# A nanobody against a Caudoviricetes coil containing protein

The binder covers a patch of strands and loops on its target, a coil containing protein from unclassified Caudoviricetes, and reaches a neighbouring helix. The patch mixes hydrophobic side chains with amides and lysine.

Target sequence (possibly one domain): MTKHRHYDLIVAKAANMDLVVFIKLGDQWQVTGCHDNQVINIASHYDYFLCLHQHKEACLHWLKGGEIECLEGGTWLPFRRSHEWKKEAAVMNPTTKIRIKPKKEKRWIAYNRTTGSTYGTFDTKEVCEGYHPEHQHIEIEAEV

Starting nanobody: EVQLVESGGGLVQAGGSLRLSCVASGITIRYHFMAWYRQPPGNERDWVATINDEETNYADSVKGRFTVSRDNAKNTLYLQMNSLEPEDTATYYCWDLNYDIWGQGTLVTVSS

All structures and binding outcomes here come from computation, not measurement. Numbering is sequential along each chain rather than by an antibody scheme. Changes are always in the binder, and each variant is compared with the baseline, the best design so far.

## Tyr31→Val/Asn98→Leu/Asp100→Thr

Does Tyr31→Val/Asn98→Leu/Asp100→Thr strengthen binding?

Prediction: Yes, binding strengthens, and this variant becomes the baseline. In CDR3, Leu98 trades a backbone hydrogen bond with the target's Asn41 for packing against its His35 and Gln38. Thr100 keeps its predecessor's contact with Asn41 and adds a hydrogen bond. In CDR1, Val31 only grazes the target's His35, where tyrosine packs. The binder's Glu55 also gains a salt bridge to the target's Lys64, while its Leu97 loses contact with the target's Ile23. No single change can take the credit.

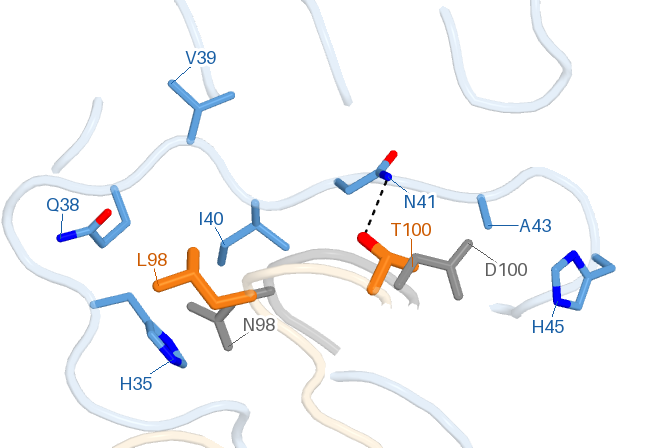
Asn98→Leu/Asp100→Thr near the target's His35, Gln38 and Asn41, with old side chains gray, new ones orange and target residues blue. Dashes in these pictures mark polar contacts in a single prediction; the text counts only contacts that most of the models share.

## Val31→Trp/Asn52→Thr/Glu55→Lys

Could Val31→Trp/Asn52→Thr/Glu55→Lys cost the binder some grip?

Prediction: Yes, the grip loosens greatly, and no reliable pose emerges. In the baseline's CDR2, Asn52 hydrogen-bonds to the backbone of the target's Val31, and Glu55 pairs with the target's Lys64. Threonine may fall short, lysine would face a like charge, and tryptophan adds considerable bulk to CDR1.

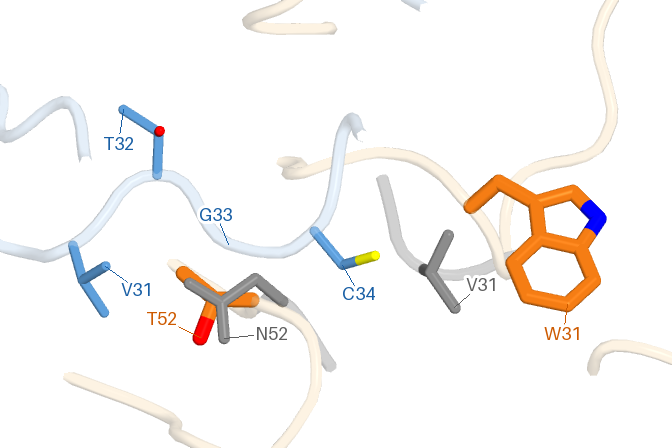
Val31→Trp/Asn52→Thr, overlaid on the baseline pose, beside the target's Val31 to Cys34.

## Phe33→Leu/Asn52→Asp/Thr100→Asn

Is the Phe33→Leu/Asn52→Asp/Thr100→Asn variant expected to keep, gain or lose binding?

Prediction: It is likely to lose much binding, and its placement is uncertain. The baseline's Phe33 in CDR1 rests on the target's Ile23, Leu25 and Gln30 to Thr32. Leucine preserves that hydrophobic character, but aspartate cannot donate a hydrogen bond as Asn52 can, and Asn100 may meet the target's Asn41 differently.

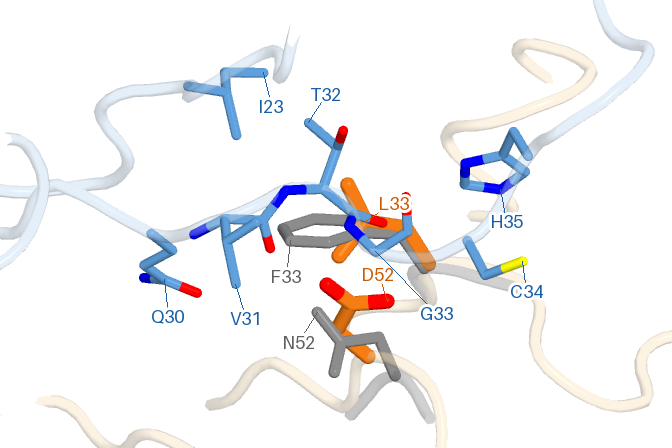
Phe33→Leu/Asn52→Asp, overlaid on the baseline pose, near the target's Ile23, Gln30 and Val31.

## Thr50→Arg/Tyr58→Trp/Thr100→His

Does Thr50→Arg/Tyr58→Trp/Thr100→His improve binding?

Prediction: No, binding gets far weaker, with no dependable pose. The binder's Thr50 and Thr100 hydrogen-bond to the target's Gln30 and Asn41, respectively, and larger replacements may crowd these partners. Tyr58 bonds to the target's Gln28 through its backbone, which tryptophan could in principle do too.

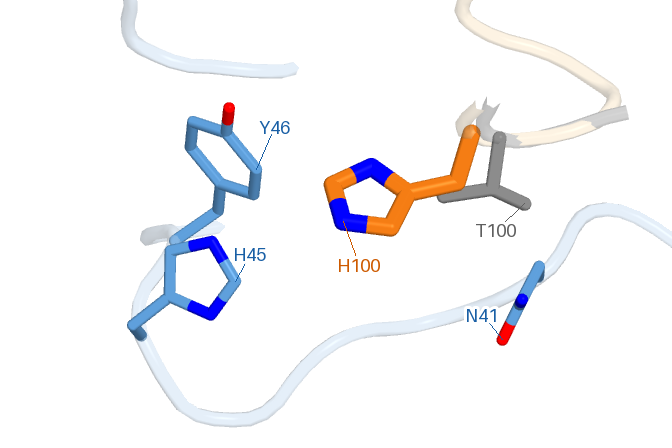
Thr100→His, overlaid on the baseline pose, near the target's Asn41, His45 and Tyr46.

## Phe33→Val/Ala59→Gly/Leu98→Tyr

Could Phe33→Val/Ala59→Gly/Leu98→Tyr loosen the binder's hold?

Prediction: Yes, the hold loosens. Of phenylalanine's broad footprint on the target, Val33 retains only Thr32. Tyr98 exchanges the target's His35 for Ile40, keeps Gln38 and forms a backbone hydrogen bond with Asn41. Gly59, like alanine, just brushes the target's Gln28. With gains and losses mixed, the contacts do not single out a cause.

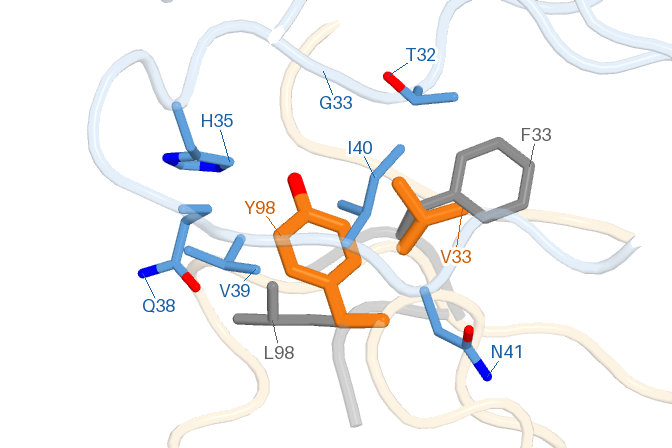
Phe33→Val/Leu98→Tyr near the target's Thr32, Gln38, Ile40 and Asn41.

## Phe33→Asp/Asp53→Ser/Leu97→Arg

Should Phe33→Asp/Asp53→Ser/Leu97→Arg keep, gain or lose binding?

Prediction: A large loss is likely, and the binder cannot be placed reliably. Two charges replace hydrophobic side chains, including Leu97, which lies against the target's Thr32 and Ile40. Burying them would probably be costly. Ser53 may also miss the hydrogen bond that aspartate makes to the backbone of the target's Cys34.

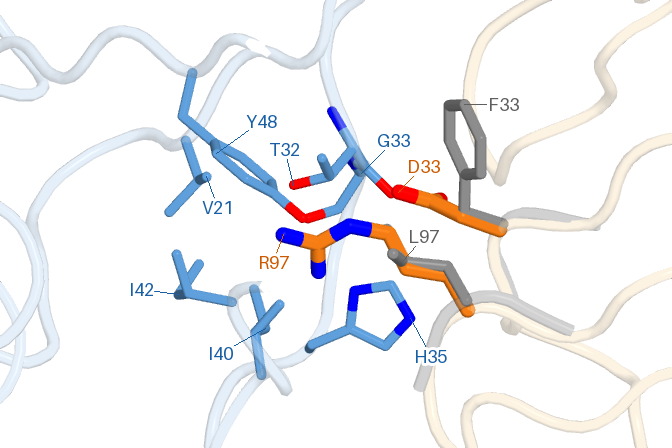
Phe33→Asp/Leu97→Arg, overlaid on the baseline pose, near the target's Thr32 and Ile40.

## Val31→Phe/Phe33→Gly/Asn57→Pro

Does Val31→Phe/Phe33→Gly/Asn57→Pro strengthen binding?

Prediction: Yes, binding strengthens, and these changes join the baseline. Phe31 gains a backbone hydrogen bond to the target's Gln38, while Pro57 in CDR2 keeps asparagine's packing on the target's Gln30. Gly33 gives up nearly all of phenylalanine's contacts, so that ring is dispensable here.

Removing it may let neighbours settle closer. The binder's Glu55, Trp95 and Leu98 gain packing against the target's Gln30, Leu25 and Cys34, respectively, although framework Trp47 loses its contact with Gln30. The benefit belongs to the combination.

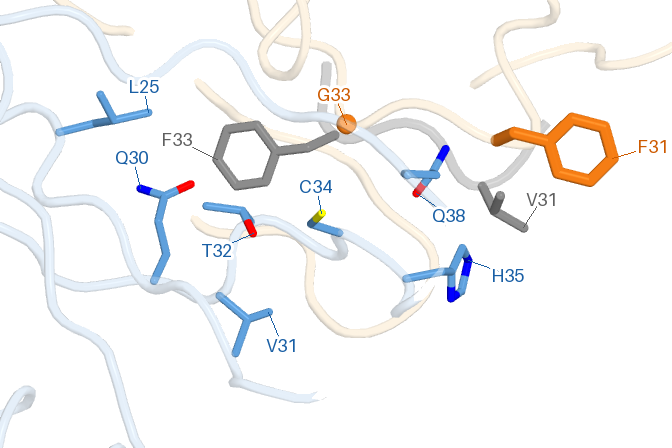
Val31→Phe/Phe33→Gly near the target's Leu25, Thr32 and Gln38.

## Glu55→Leu/Trp95→Asn/Tyr99→Ser

Could Glu55→Leu/Trp95→Asn/Tyr99→Ser cost the binder some grip?

Prediction: Yes, the grip loosens sharply, leaving no trustworthy pose. The baseline's Glu55 bonds to both the target's Lys64 and its Val31 backbone, and a leucine side chain can do neither. In CDR3, asparagine is probably too small to match Trp95 against the target's Leu25 and Tyr46. Tyr99 has little contact to lose.

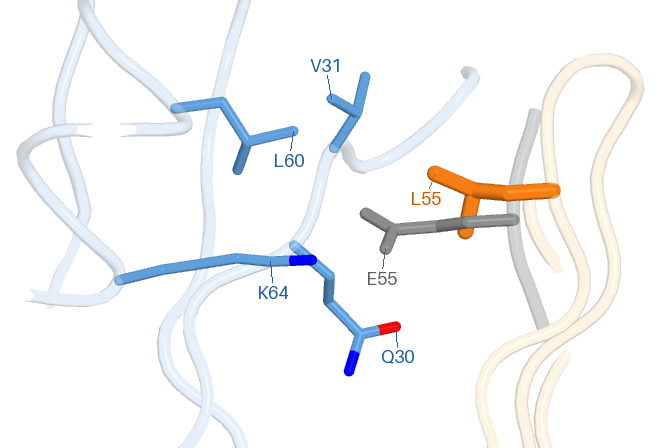
Glu55→Leu near the target's Gln30, Val31 and Lys64.

## Glu54→Arg/Glu55→Leu/Leu97→Trp

Is Glu54→Arg/Glu55→Leu/Leu97→Trp expected to keep, gain or lose binding?

Prediction: It is likely to lose heavily, and no clear pose forms. The binder's Glu54 and Glu55 pair with Lys56 and Lys64 on the target's helix. This variant removes both acids and introduces a potentially repulsive arginine. Trp97 may also be too bulky beside the target's Thr32.

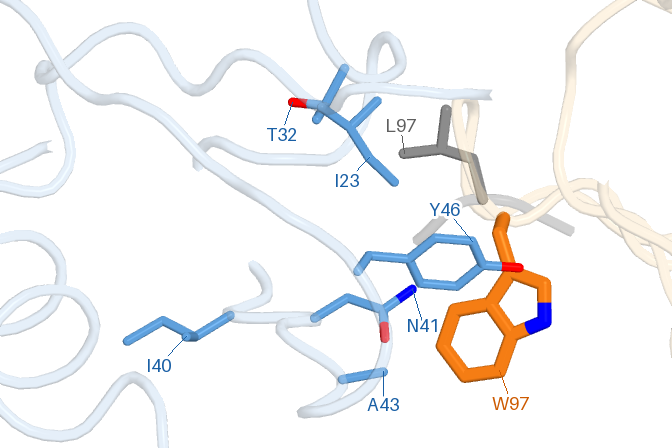
Leu97→Trp near the target's Ile23, Thr32 and Ile40.

## Glu54→Asp/Tyr58→Ser/Thr100→Pro

Does Glu54→Asp/Tyr58→Ser/Thr100→Pro improve binding?

Prediction: No, binding gets much weaker. Asp54 keeps the salt bridge to the target's Lys56 but stops packing on its Val31, and Ser58 keeps the backbone bond to its Gln28. Pro100 touches the target's Asn41 without hydrogen-bonding. The unchanged Glu55 also loses its hold on the target's Gln30 and Val31. Preserving charge is apparently not enough.

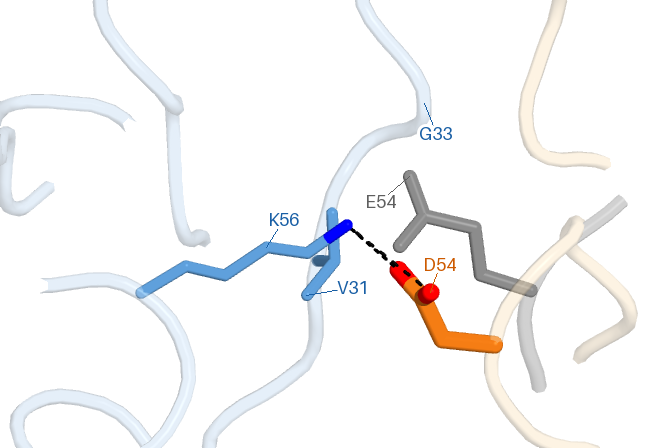
Glu54→Asp near the target's Val31 and Lys56.

## Gly33→Leu/Pro57→Asp/Thr100→Asp

Could Gly33→Leu/Pro57→Asp/Thr100→Asp loosen the binder's hold?

Prediction: Yes, the hold loosens greatly, and the pose is unresolved. Leu33 refills space near the target's Thr32 that neighbours may now use, and Asp57 brings charge to where proline packs on the target's Gln30. Asp100 restores the starting residue, which touches the target's Asn41 without threonine's hydrogen bond.

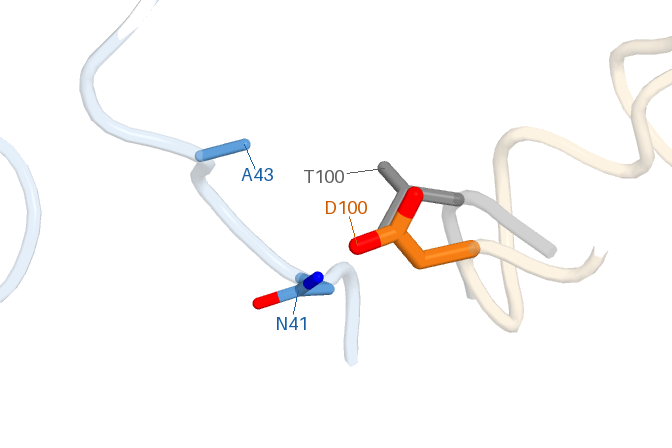
Thr100→Asp, overlaid on the baseline pose, near the target's Asn41 and Ala43.

## Asn52→Ser/Glu54→Ile/Trp95→Arg

Should Asn52→Ser/Glu54→Ile/Trp95→Arg keep, gain or lose binding?

Prediction: It is likely to lose binding, and the pose shifts. Ser52 touches the target's Val31 without asparagine's hydrogen bond, and Ile54 packs on the target's Lys56 without a salt bridge. Arg95 still meets the target's Leu25 and hydrogen-bonds to its Tyr46. CDR1 gains backbone bonds to the target's Thr32 and Cys34 but loses the one to Gln38, and the gains seem insufficient to compensate.

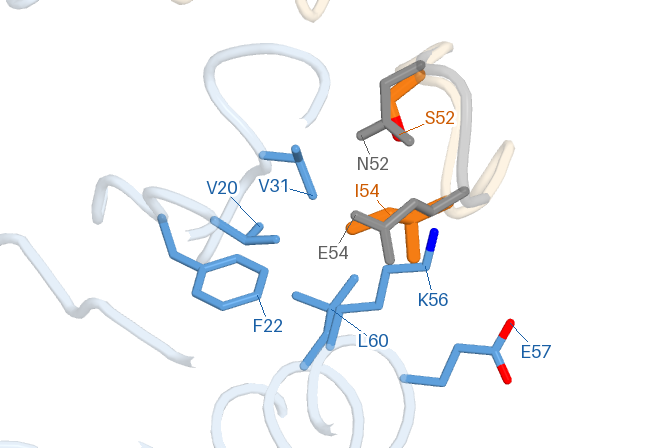
Asn52→Ser/Glu54→Ile near the target's Val31 and Lys56, with the old binder overlaid on the variant's pose.

## Asn52→Asp/Tyr58→Asn/Leu97→Ile

Does Asn52→Asp/Tyr58→Asn/Leu97→Ile strengthen binding?

Prediction: No, binding gets far weaker, without a credible pose. Asp52 again removes a hydrogen-bond donor facing the target's Val31 backbone, this time beside a run of binder acids. Asn58 sheds an aromatic ring, and Ile97 moves a branch near the target's Thr32. Any of these could contribute.

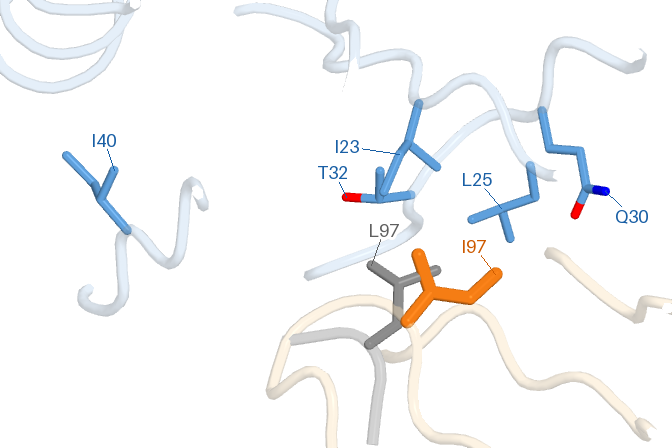
Leu97→Ile near the target's Ile23, Thr32 and Ile40.

## Phe31→Ser/Pro57→His/Tyr99→Gln

Could Phe31→Ser/Pro57→His/Tyr99→Gln cost the binder some grip?

Prediction: Yes, much of the grip goes, and no reliable placement remains. The contacts explain little, since Phe31 bonds to the target's Gln38 through its backbone and Tyr99 only skims the target. The two rings and Pro57 may instead help shape the binder's loops.

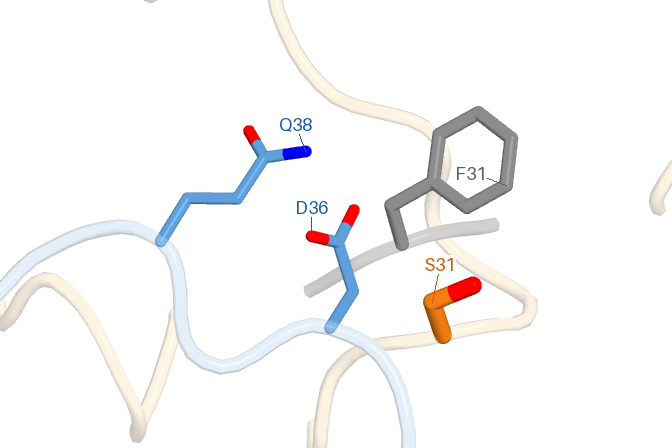
Phe31→Ser near the target's Asp36 and Gln38.

## Thr50→Ala/Asp53→Thr/Glu55→Ile

Is Thr50→Ala/Asp53→Thr/Glu55→Ile expected to keep, gain or lose binding?

Prediction: A large loss is likely, with the pose left uncertain. Ala50 lacks a hydroxyl for the target's Gln30, and Ile55 lacks a charge for its Lys64. Asp53 makes only glancing contact in this baseline, so the other two changes are likelier causes.

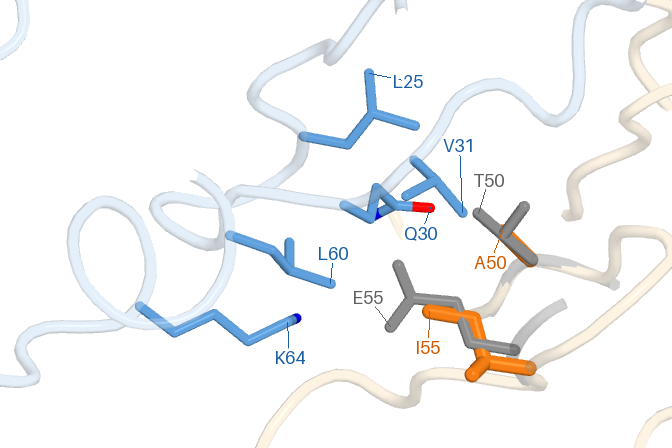
Thr50→Ala/Glu55→Ile, overlaid on the baseline pose, near the target's Gln30, Val31 and Lys64.

## Phe31→Asp/Gly33→Phe/Asn52→Tyr

Does Phe31→Asp/Gly33→Phe/Asn52→Tyr improve binding?

Prediction: No, binding weakens greatly, and no dependable pose appears. Phe33 fits in earlier designs, but together with Tyr52 it may overcrowd the target's Val31 and Thr32. Asp31 also replaces a CDR1 ring with a charge.

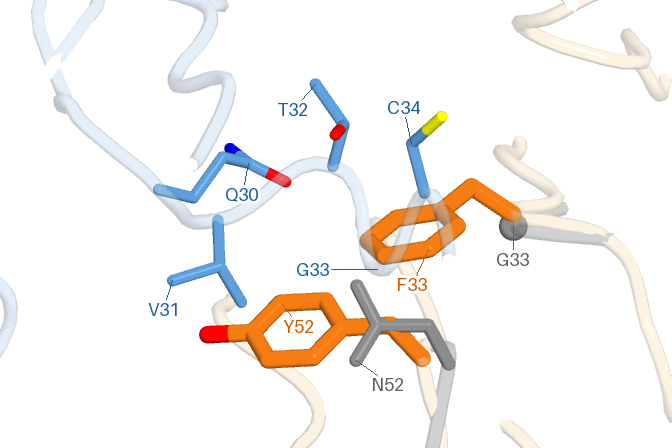
Gly33→Phe/Asn52→Tyr, overlaid on the baseline pose, beside the target's Gln30 to Cys34.

## Thr50→Gln/Pro57→Thr/Ala59→Thr

Could Thr50→Gln/Pro57→Thr/Ala59→Thr loosen the binder's hold?

Prediction: Yes, the hold loosens sharply, and the binder has no clear position. Thr50 and Pro57 both pack on the target's Gln30, so a longer side chain and a freer backbone may disturb that fit. Thr59 adds bulk where alanine grazes the target's Gln28.

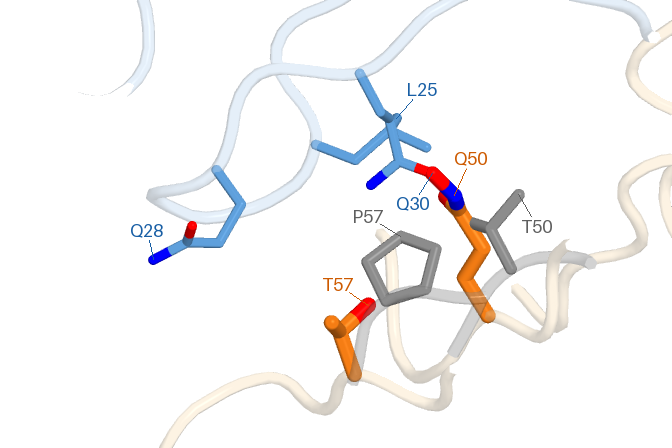
Thr50→Gln/Pro57→Thr near the target's Leu25, Gln28 and Gln30.

## What this target wants from a binder

The best design carries Tyr31→Phe/Phe33→Gly/Asn57→Pro/Asn98→Leu/Asp100→Thr. It is predicted to bind far better than the start, with moderate confidence in its modelled interface.

Final sequence: EVQLVESGGGLVQAGGSLRLSCVASGITIRFHGMAWYRQPPGNERDWVATINDEETPYADSVKGRFTVSRDNAKNTLYLQMNSLEPEDTATYYCWDLLYTIWGQGTLVTVSS

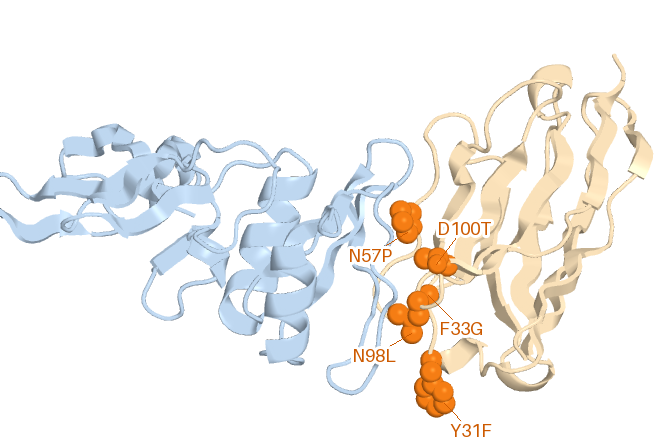
The final complex, with the target pale blue, the binder pale orange and side chains that differ from the start as orange spheres.

In CDR2, the predictions favor compact polar residues, Thr50 and Asn52, for the target's Gln30 and Val31 backbone, with Pro57 packed against Gln30. They also favor glutamates at binder positions 54 and 55, facing the target's Lys56 and Lys64.

Elsewhere they favor hydrophobic packing: the binder's Trp47 and Trp95 on the target's Leu25, Leu97 on its Thr32, and Leu98 on its Cys34, Gln38 and Ile40. The binder's Thr100 supplies a small hydrogen-bonding partner for the target's Asn41. In CDR1, Phe31 with Gly33 is favored alongside Pro57.

The predictions disfavor removing or reversing the two glutamates' charges, crowding the target's Gln30 to Thr32, and putting charges on its hydrophobic patch. Because every variant combines changes, these preferences remain inferences rather than tests of single residues.